# Designing a minibinder for a DUF86 protein

Our target was a DUF86 domain-containing protein from Polyangia, and the sequence used may represent just one domain.

Target sequence: MTQEQLWSKLDVLKANLDKLARVPAGSLEEFTGDFRNVASTLYLLQTSIQALIDLGSVIVASRALPTPRTSHDVFARLEEAELLPPGTAARFSPIVGFRNRVVHLYDRIDERRVYEILTVHRQDLAELADLLLAALEQPES

Its site lay across helices, where Trp7, Leu10, Leu17 and Leu133 offered a hydrophobic surface among charged residues such as Lys14, Asp18, Arg122, Asp130 and Glu137. We began with a helical minibinder of 64 residues.

Starting design: QMSKKRKRGELRILAYKYVFKIEKEGEKFTAESLRKFLKENLPGYEEKDLKIGEKFVKKILKSR

Here is the predicted structure of the unmutated complex.
Amino acid sequence: MTQEQLWSKLDVLKANLDKLARVPAGSLEEFTGDFRNVASTLYLLQTSIQALIDLGSVIVASRALPTPRTSHDVFARLEEAELLPPGTAARFSPIVGFRNRVVHLYDRIDERRVYEILTVHRQDLAELADLLLAALEQPES
Amino acid sequence: QMSKKRKRGELRILAYKYVFKIEKEGEKFTAESLRKFLKENLPGYEEKDLKIGEKFVKKILKSR
């Protein structure tokens, strides 16, 4: 990954985290009461999770780890290589699963699930970014 | 209010953005310039965040 590519991913993540914090989400009713809350959250979560998967994939490739078969496998490869703490892949599986459903089943989006990701798992975006950047900083030998 | 783990992740992202900025501008890392950058870009900035940010910046510079 070039420095410009890394900058682009981190810029997307920071901007999206700031925007997600502004989405009205005090209750499910407030969140679903305006279609713009749901639509913007879908976009912001999808692009944030994709940026995290892309960052993880670049680390997998740079370390010559086995090629992941799925987005879920990206973090498992890093964990198996001890670049991520034990349990990381399982812990962040819900946000990766969410992104996969949005990409493949967009006509059946469950607004309750979007709300759950926004309110329960939003901090996972920043935490996973922290862990991936720490992995990037590790010596290659 | 932002969790400690979320704030740590945002600080590390901002540490990278800061390093890219100073390298592009040809400037040196200083605590004061980092403080200014964090105040402008980290919601809920507290002065204790500066020490954490400095640690990240130093690690990033060493790894490059």

The structures and outcomes were all computed rather than measured, so take every effect on binding as a prediction. Each candidate was built from, and compared with, the best design so far, which I'll call the parent.

## Helix 1 and the end of helix 3

The first candidate, G9A+F20M, changed two positions in the binder's helix 1. Gly9 had grazed target Ala126 and Asp130, while Phe20 had rested against target Leu6 and Trp7. Predicted affinity decreased sharply, and no reliable bound arrangement emerged. With both mutations made together, neither could be singled out.

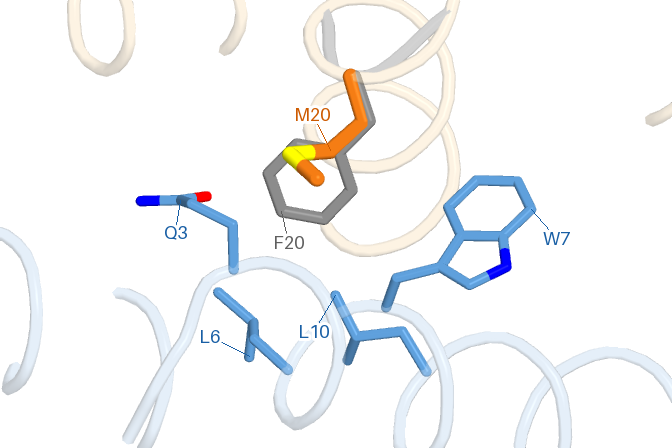
F20M overlaid on the parent's pose near target Gln3, Leu6, Trp7 and Leu10, with the old side chain gray, the new one orange and target residues blue. In every panel, a dashed line is a polar contact in that particular model; the text follows the consensus of the predictions, so the two can differ.

S63A altered a helix 3 serine that had no lasting contact with the target. This candidate came out behind in the prediction. The binder sat differently, with Ala63 just brushing target Ala15 and Asp18, and those contacts did not explain the loss.

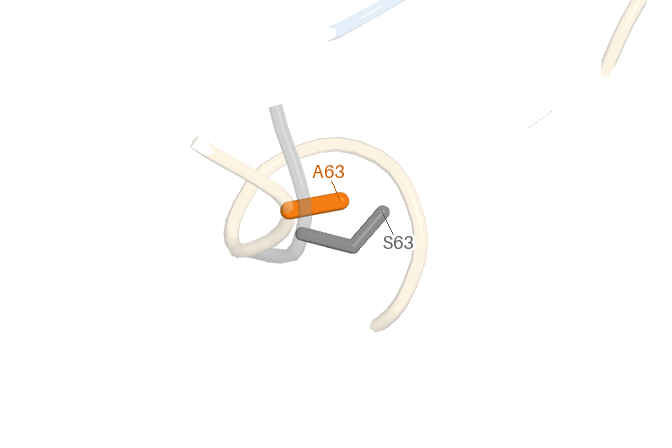
S63A, with the parent overlaid on the candidate's pose.

Back in helix 1, Y16H replaced a tyrosine that lay against target Leu6, Leu10, Leu133 and Glu137 and hydrogen-bonded to that glutamate. The candidate was predicted to bind far more weakly and had no dependable placement. In this parent, the interface may have relied on the larger ring.

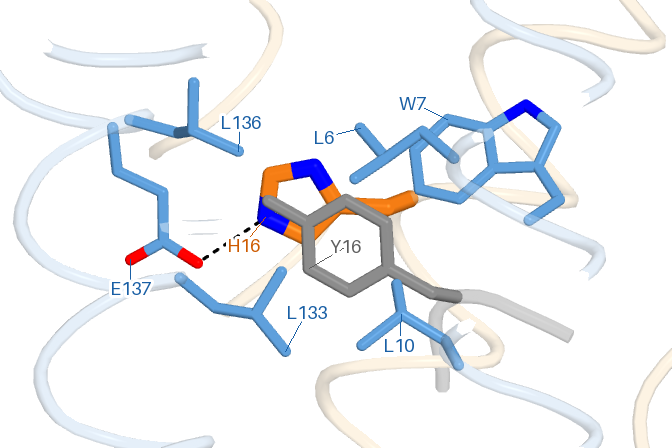
Y16H among target Leu6, Trp7, Leu10, Leu133, Leu136 and Glu137.

F20L put leucine where phenylalanine had met target Leu6 and Trp7. It underperformed badly in silico, leaving the binder's position uncertain. Leucine is also hydrophobic, so the size or flat face of the aromatic ring probably mattered.

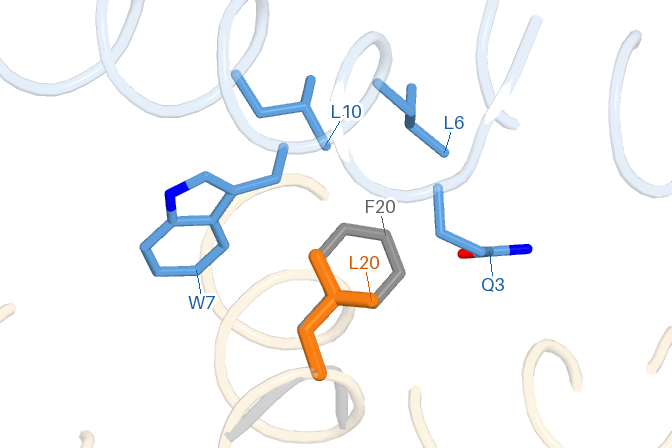
F20L overlaid on the parent's pose beside target Gln3, Leu6, Trp7 and Leu10.

R12L+F20L paired that mutation with one at binder Arg12, which had touched target Asp130, Leu133 and Ala134 and formed salt bridges to Asp130 and Glu137. The pair came out far behind in the prediction. The binder moved to another surface, with Leu12 against target Phe35, Ala39, Leu42 and Ile109, and Leu20 against target Tyr43. Losing the salt bridges may have encouraged the move, but F20L had been costly alone, so the share due to R12L was unclear.

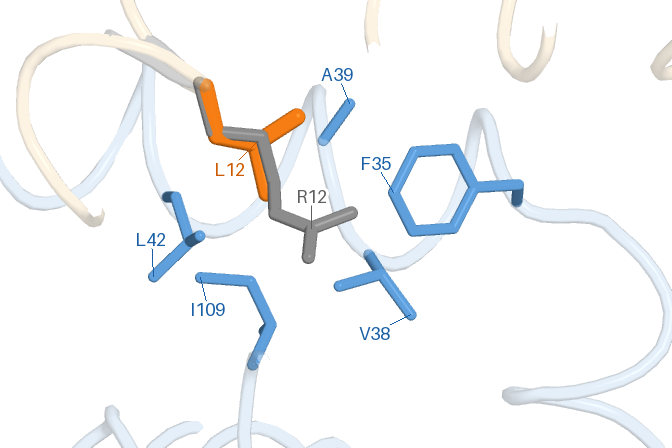
R12L near target Phe35, Val38, Ala39, Leu42 and Ile109, with the parent overlaid on the candidate's pose.

## The charged positions along the helices

K17M+E54I came next. In helix 1, Lys17 had leaned on target Trp7 and Lys14 and made a salt bridge to Asp11; in helix 3, Glu54 had no persistent target contact. Predicted affinity increased, and this candidate became the parent. Met17 nestled against target Trp7, Leu10, Asp11 and Lys14, while Ile54 stayed out of the interface. Methionine plausibly suited that partly hydrophobic patch and removed a positive charge beside target Lys14, although neither mutation was tested alone.

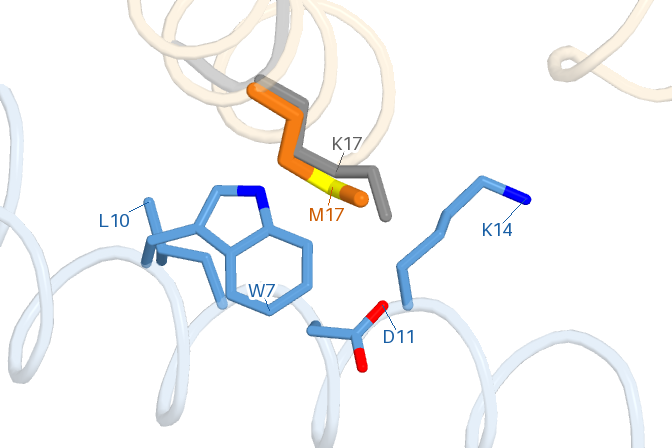
K17M beside target Trp7, Leu10, Asp11 and Lys14.

K5R exchanged a helix 1 lysine that touched target Glu127 and lay near the positive target Arg91. Predicted affinity hardly moved, so the parent stayed. Arg5 gained a salt bridge to target Glu127 but remained close to Arg91. Contacts from binder Arg6 to target Ala126 and from binder Glu10 to target Leu17 disappeared, perhaps cancelling the gain.

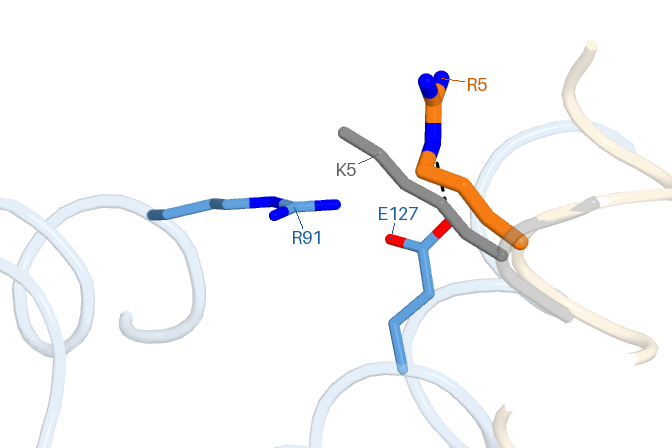
K5R with target Arg91 and Glu127.

E10Y replaced that same helix 1 glutamate, which sat against target Leu17 and near the negative Asp18. The result was a large decrease in predicted affinity. Tyr10 kept the contact and hydrogen-bonded to the backbone of both target residues, while binder Arg6 lost touch with target Ala126. Those changes did not account for so large a drop.

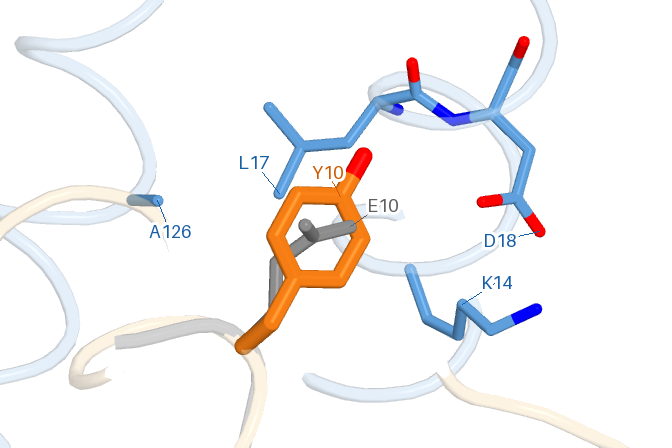
E10Y near target Lys14, Leu17, Asp18 and Ala126.

## The middle of helix 1 and the loop after helix 2

G9A, now on its own, added a methyl group where binder Gly9 skimmed target Ala126 and Asp130. In silico, it underperformed by a wide margin. Ala9 pressed on both residues, but binder Arg6 lost its packing against target Ala126, as did binder Arg8 against target Asp130. Even a methyl group may have been enough to hold the helix away from the target.

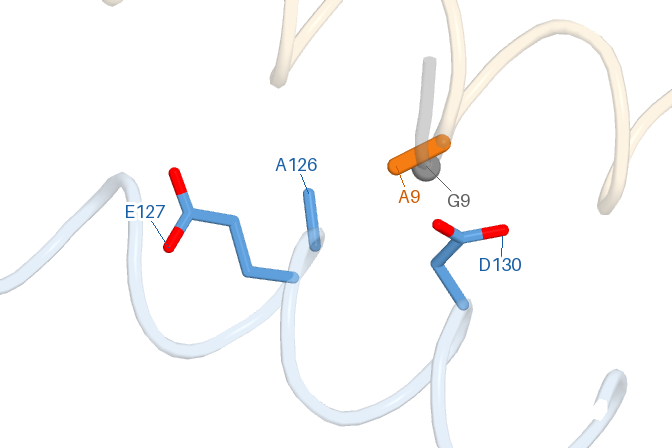
G9A facing target Ala126, Glu127 and Asp130.

P43E changed a loop proline that only lightly touched target Lys14 and Asp18. The candidate came out about level in the prediction and was not kept. Glu43 lay near the like charge of target Asp18, but a side chain at the rim could presumably ease that repulsion by turning toward water.

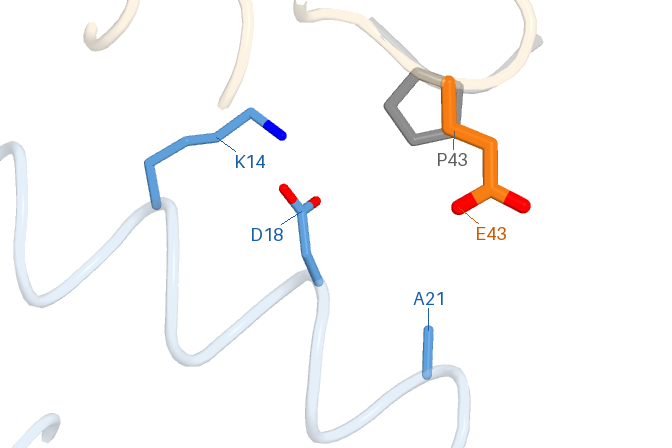
P43E near target Lys14, Asp18 and Ala21.

## The patch around target Leu133 and Glu137

Y16D put aspartate in place of the binder tyrosine that covered target Leu6, Leu10 and Leu133 and hydrogen-bonded to Glu137. Predicted affinity decreased steeply, and there was no convincing pose. A short, negative side chain was probably a poor match for both the leucines and the glutamate.

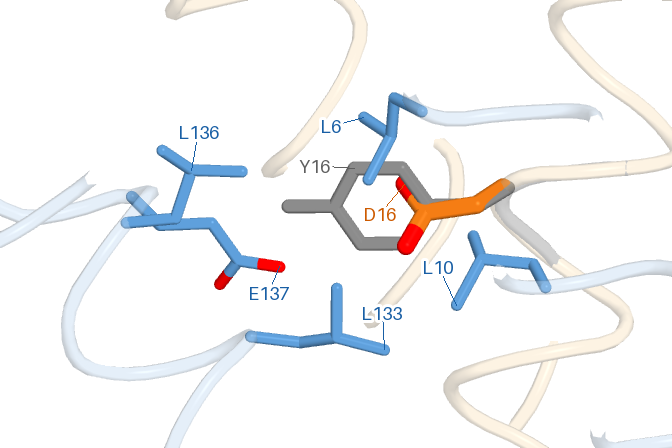
Y16D overlaid on the parent's pose among target Leu6, Leu10, Leu133, Leu136 and Glu137.

Y16H was then made in the parent carrying K17M+E54I, where Tyr16 had those same contacts. This candidate was predicted to bind more tightly and became the new parent. His16 retained target Leu10, Leu133 and the hydrogen bond to Glu137, though not Leu6. Binder Ile60 and Ser63 now reached target Glu137, while binder Met17 lost contact with target Lys14.

Remember that the same mutation had fallen far behind in the starting design. The smaller ring may have let helix 3 approach, a benefit that apparently depended on one or both of the earlier mutations.

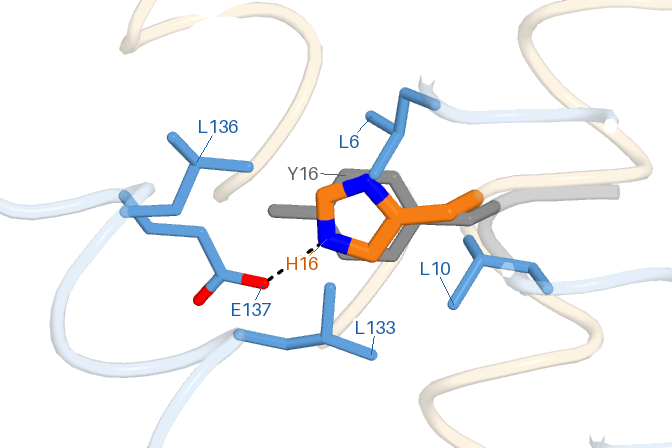
Y16H with target Leu6, Leu10, Leu133, Leu136 and Glu137.

## The two ends of the binder

Early in helix 1, R6Q replaced an arginine that hydrogen-bonded to the backbone of target Leu17, touched Ala126 and lay close to Arg122. The candidate outperformed its parent in silico and took its place. Gln6 gave up the hydrogen bond and settled against target Gln123 and Ala126. Relief of the repulsion from target Arg122 was the likely benefit.

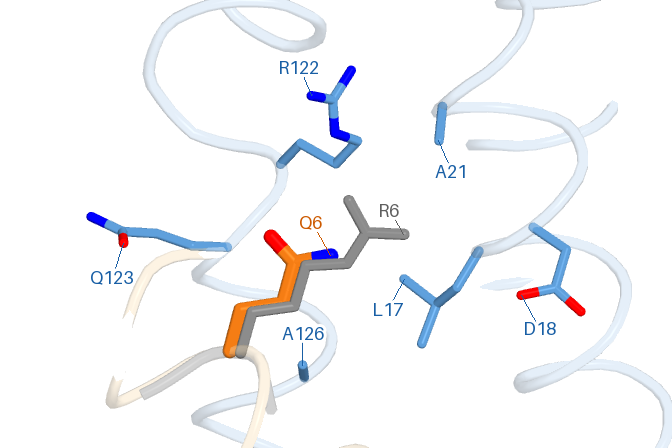
R6Q near target Leu17, Asp18, Ala21, Arg122, Gln123 and Ala126.

At the binder's C terminus, R64K swapped an arginine that hydrogen-bonded to target Gln3. The prediction was essentially unchanged, and the parent remained. Lys64 made only glancing contact with that glutamine, suggesting that the hydrogen bond had contributed little.

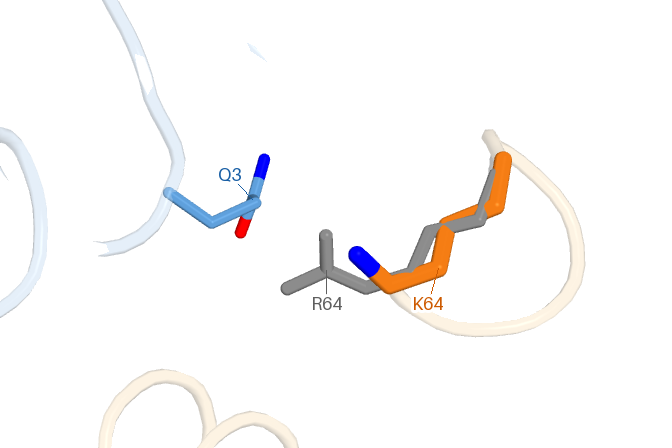
R64K beside target Gln3.

## The surfaces near target Asp130 and Asp18

G9N introduced an amide side chain where binder Gly9 just reached target Ala126 and Asp130. This candidate was predicted to bind much more weakly and could not be placed reliably. As with alanine, the simplest reading was a lack of room.

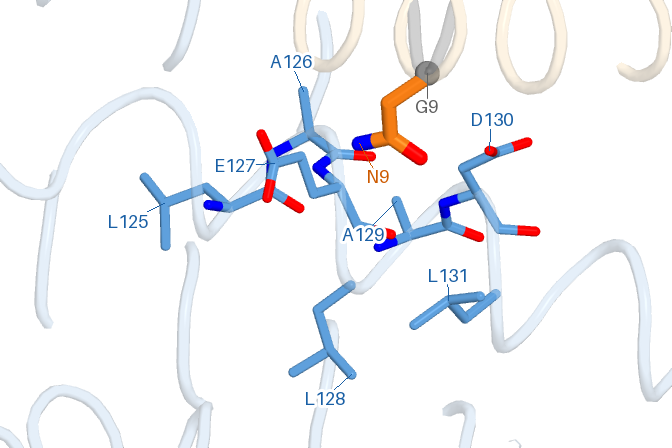
G9N overlaid on the parent's pose beside target residues Leu125 through Leu131.

P43D returned to the loop proline that brushed target Lys14 and Asp18. Predicted affinity held roughly steady, and the mutation was not carried forward. Asp43 sat near target Asp18, as the glutamate had, again implying that this loop position tolerated a negative charge.

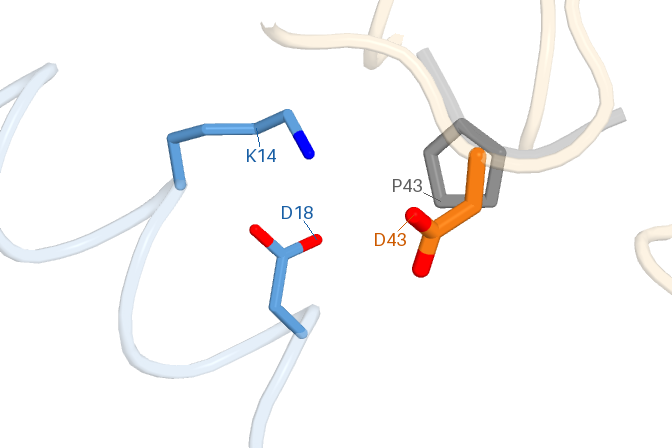
P43D with target Lys14 and Asp18.

## The interface as a whole

The best design carried R6Q+Y16H+K17M+E54I. It came out far ahead of the starting design in the prediction, and its interface was modelled with confidence.

Final design: QMSKKQKRGELRILAHMYVFKIEKEGEKFTAESLRKFLKENLPGYEEKDLKIGIKFVKKILKSR

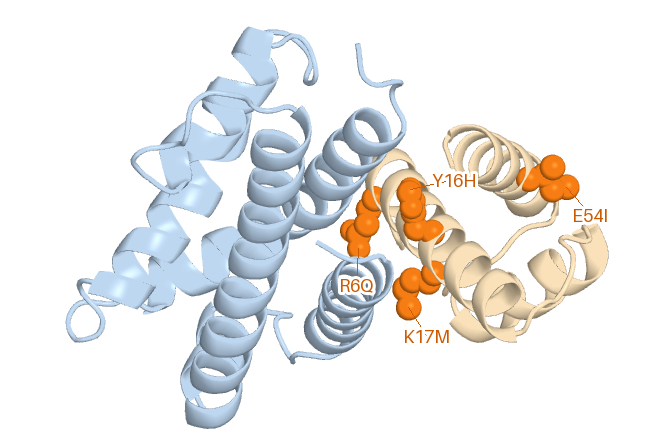
The final complex, with the target pale blue, the binder pale orange and the side chains that differ from the start as orange spheres.

So what did this target want from a binder? The predictions favored a closely seated helix 1, with glycine at position 9 and an aromatic Phe20 against target Trp7. Binder Ile13 and Met17 supplied hydrophobic packing around target Leu10, although methionine's contribution was never separated from that of Ile54. Binder Arg8 and Arg12 paired with target Asp130, and Arg12 also with target Glu137, though neither arginine was varied alone.

At binder position 16, the predictions favored a ring that could cover the target's leucines and hydrogen-bond to its Glu137, with histidine preferred only once K17M+E54I was present. At position 6, they favored neutral glutamine over arginine near target Arg122. The swaps tried at binder positions 5, 43 and 64 made little difference. The mutations to avoid, by these predictions, were added bulk at 9, tyrosine at 10, aspartate at 16, loss of the ring at 20 and, less severely, alanine at 63.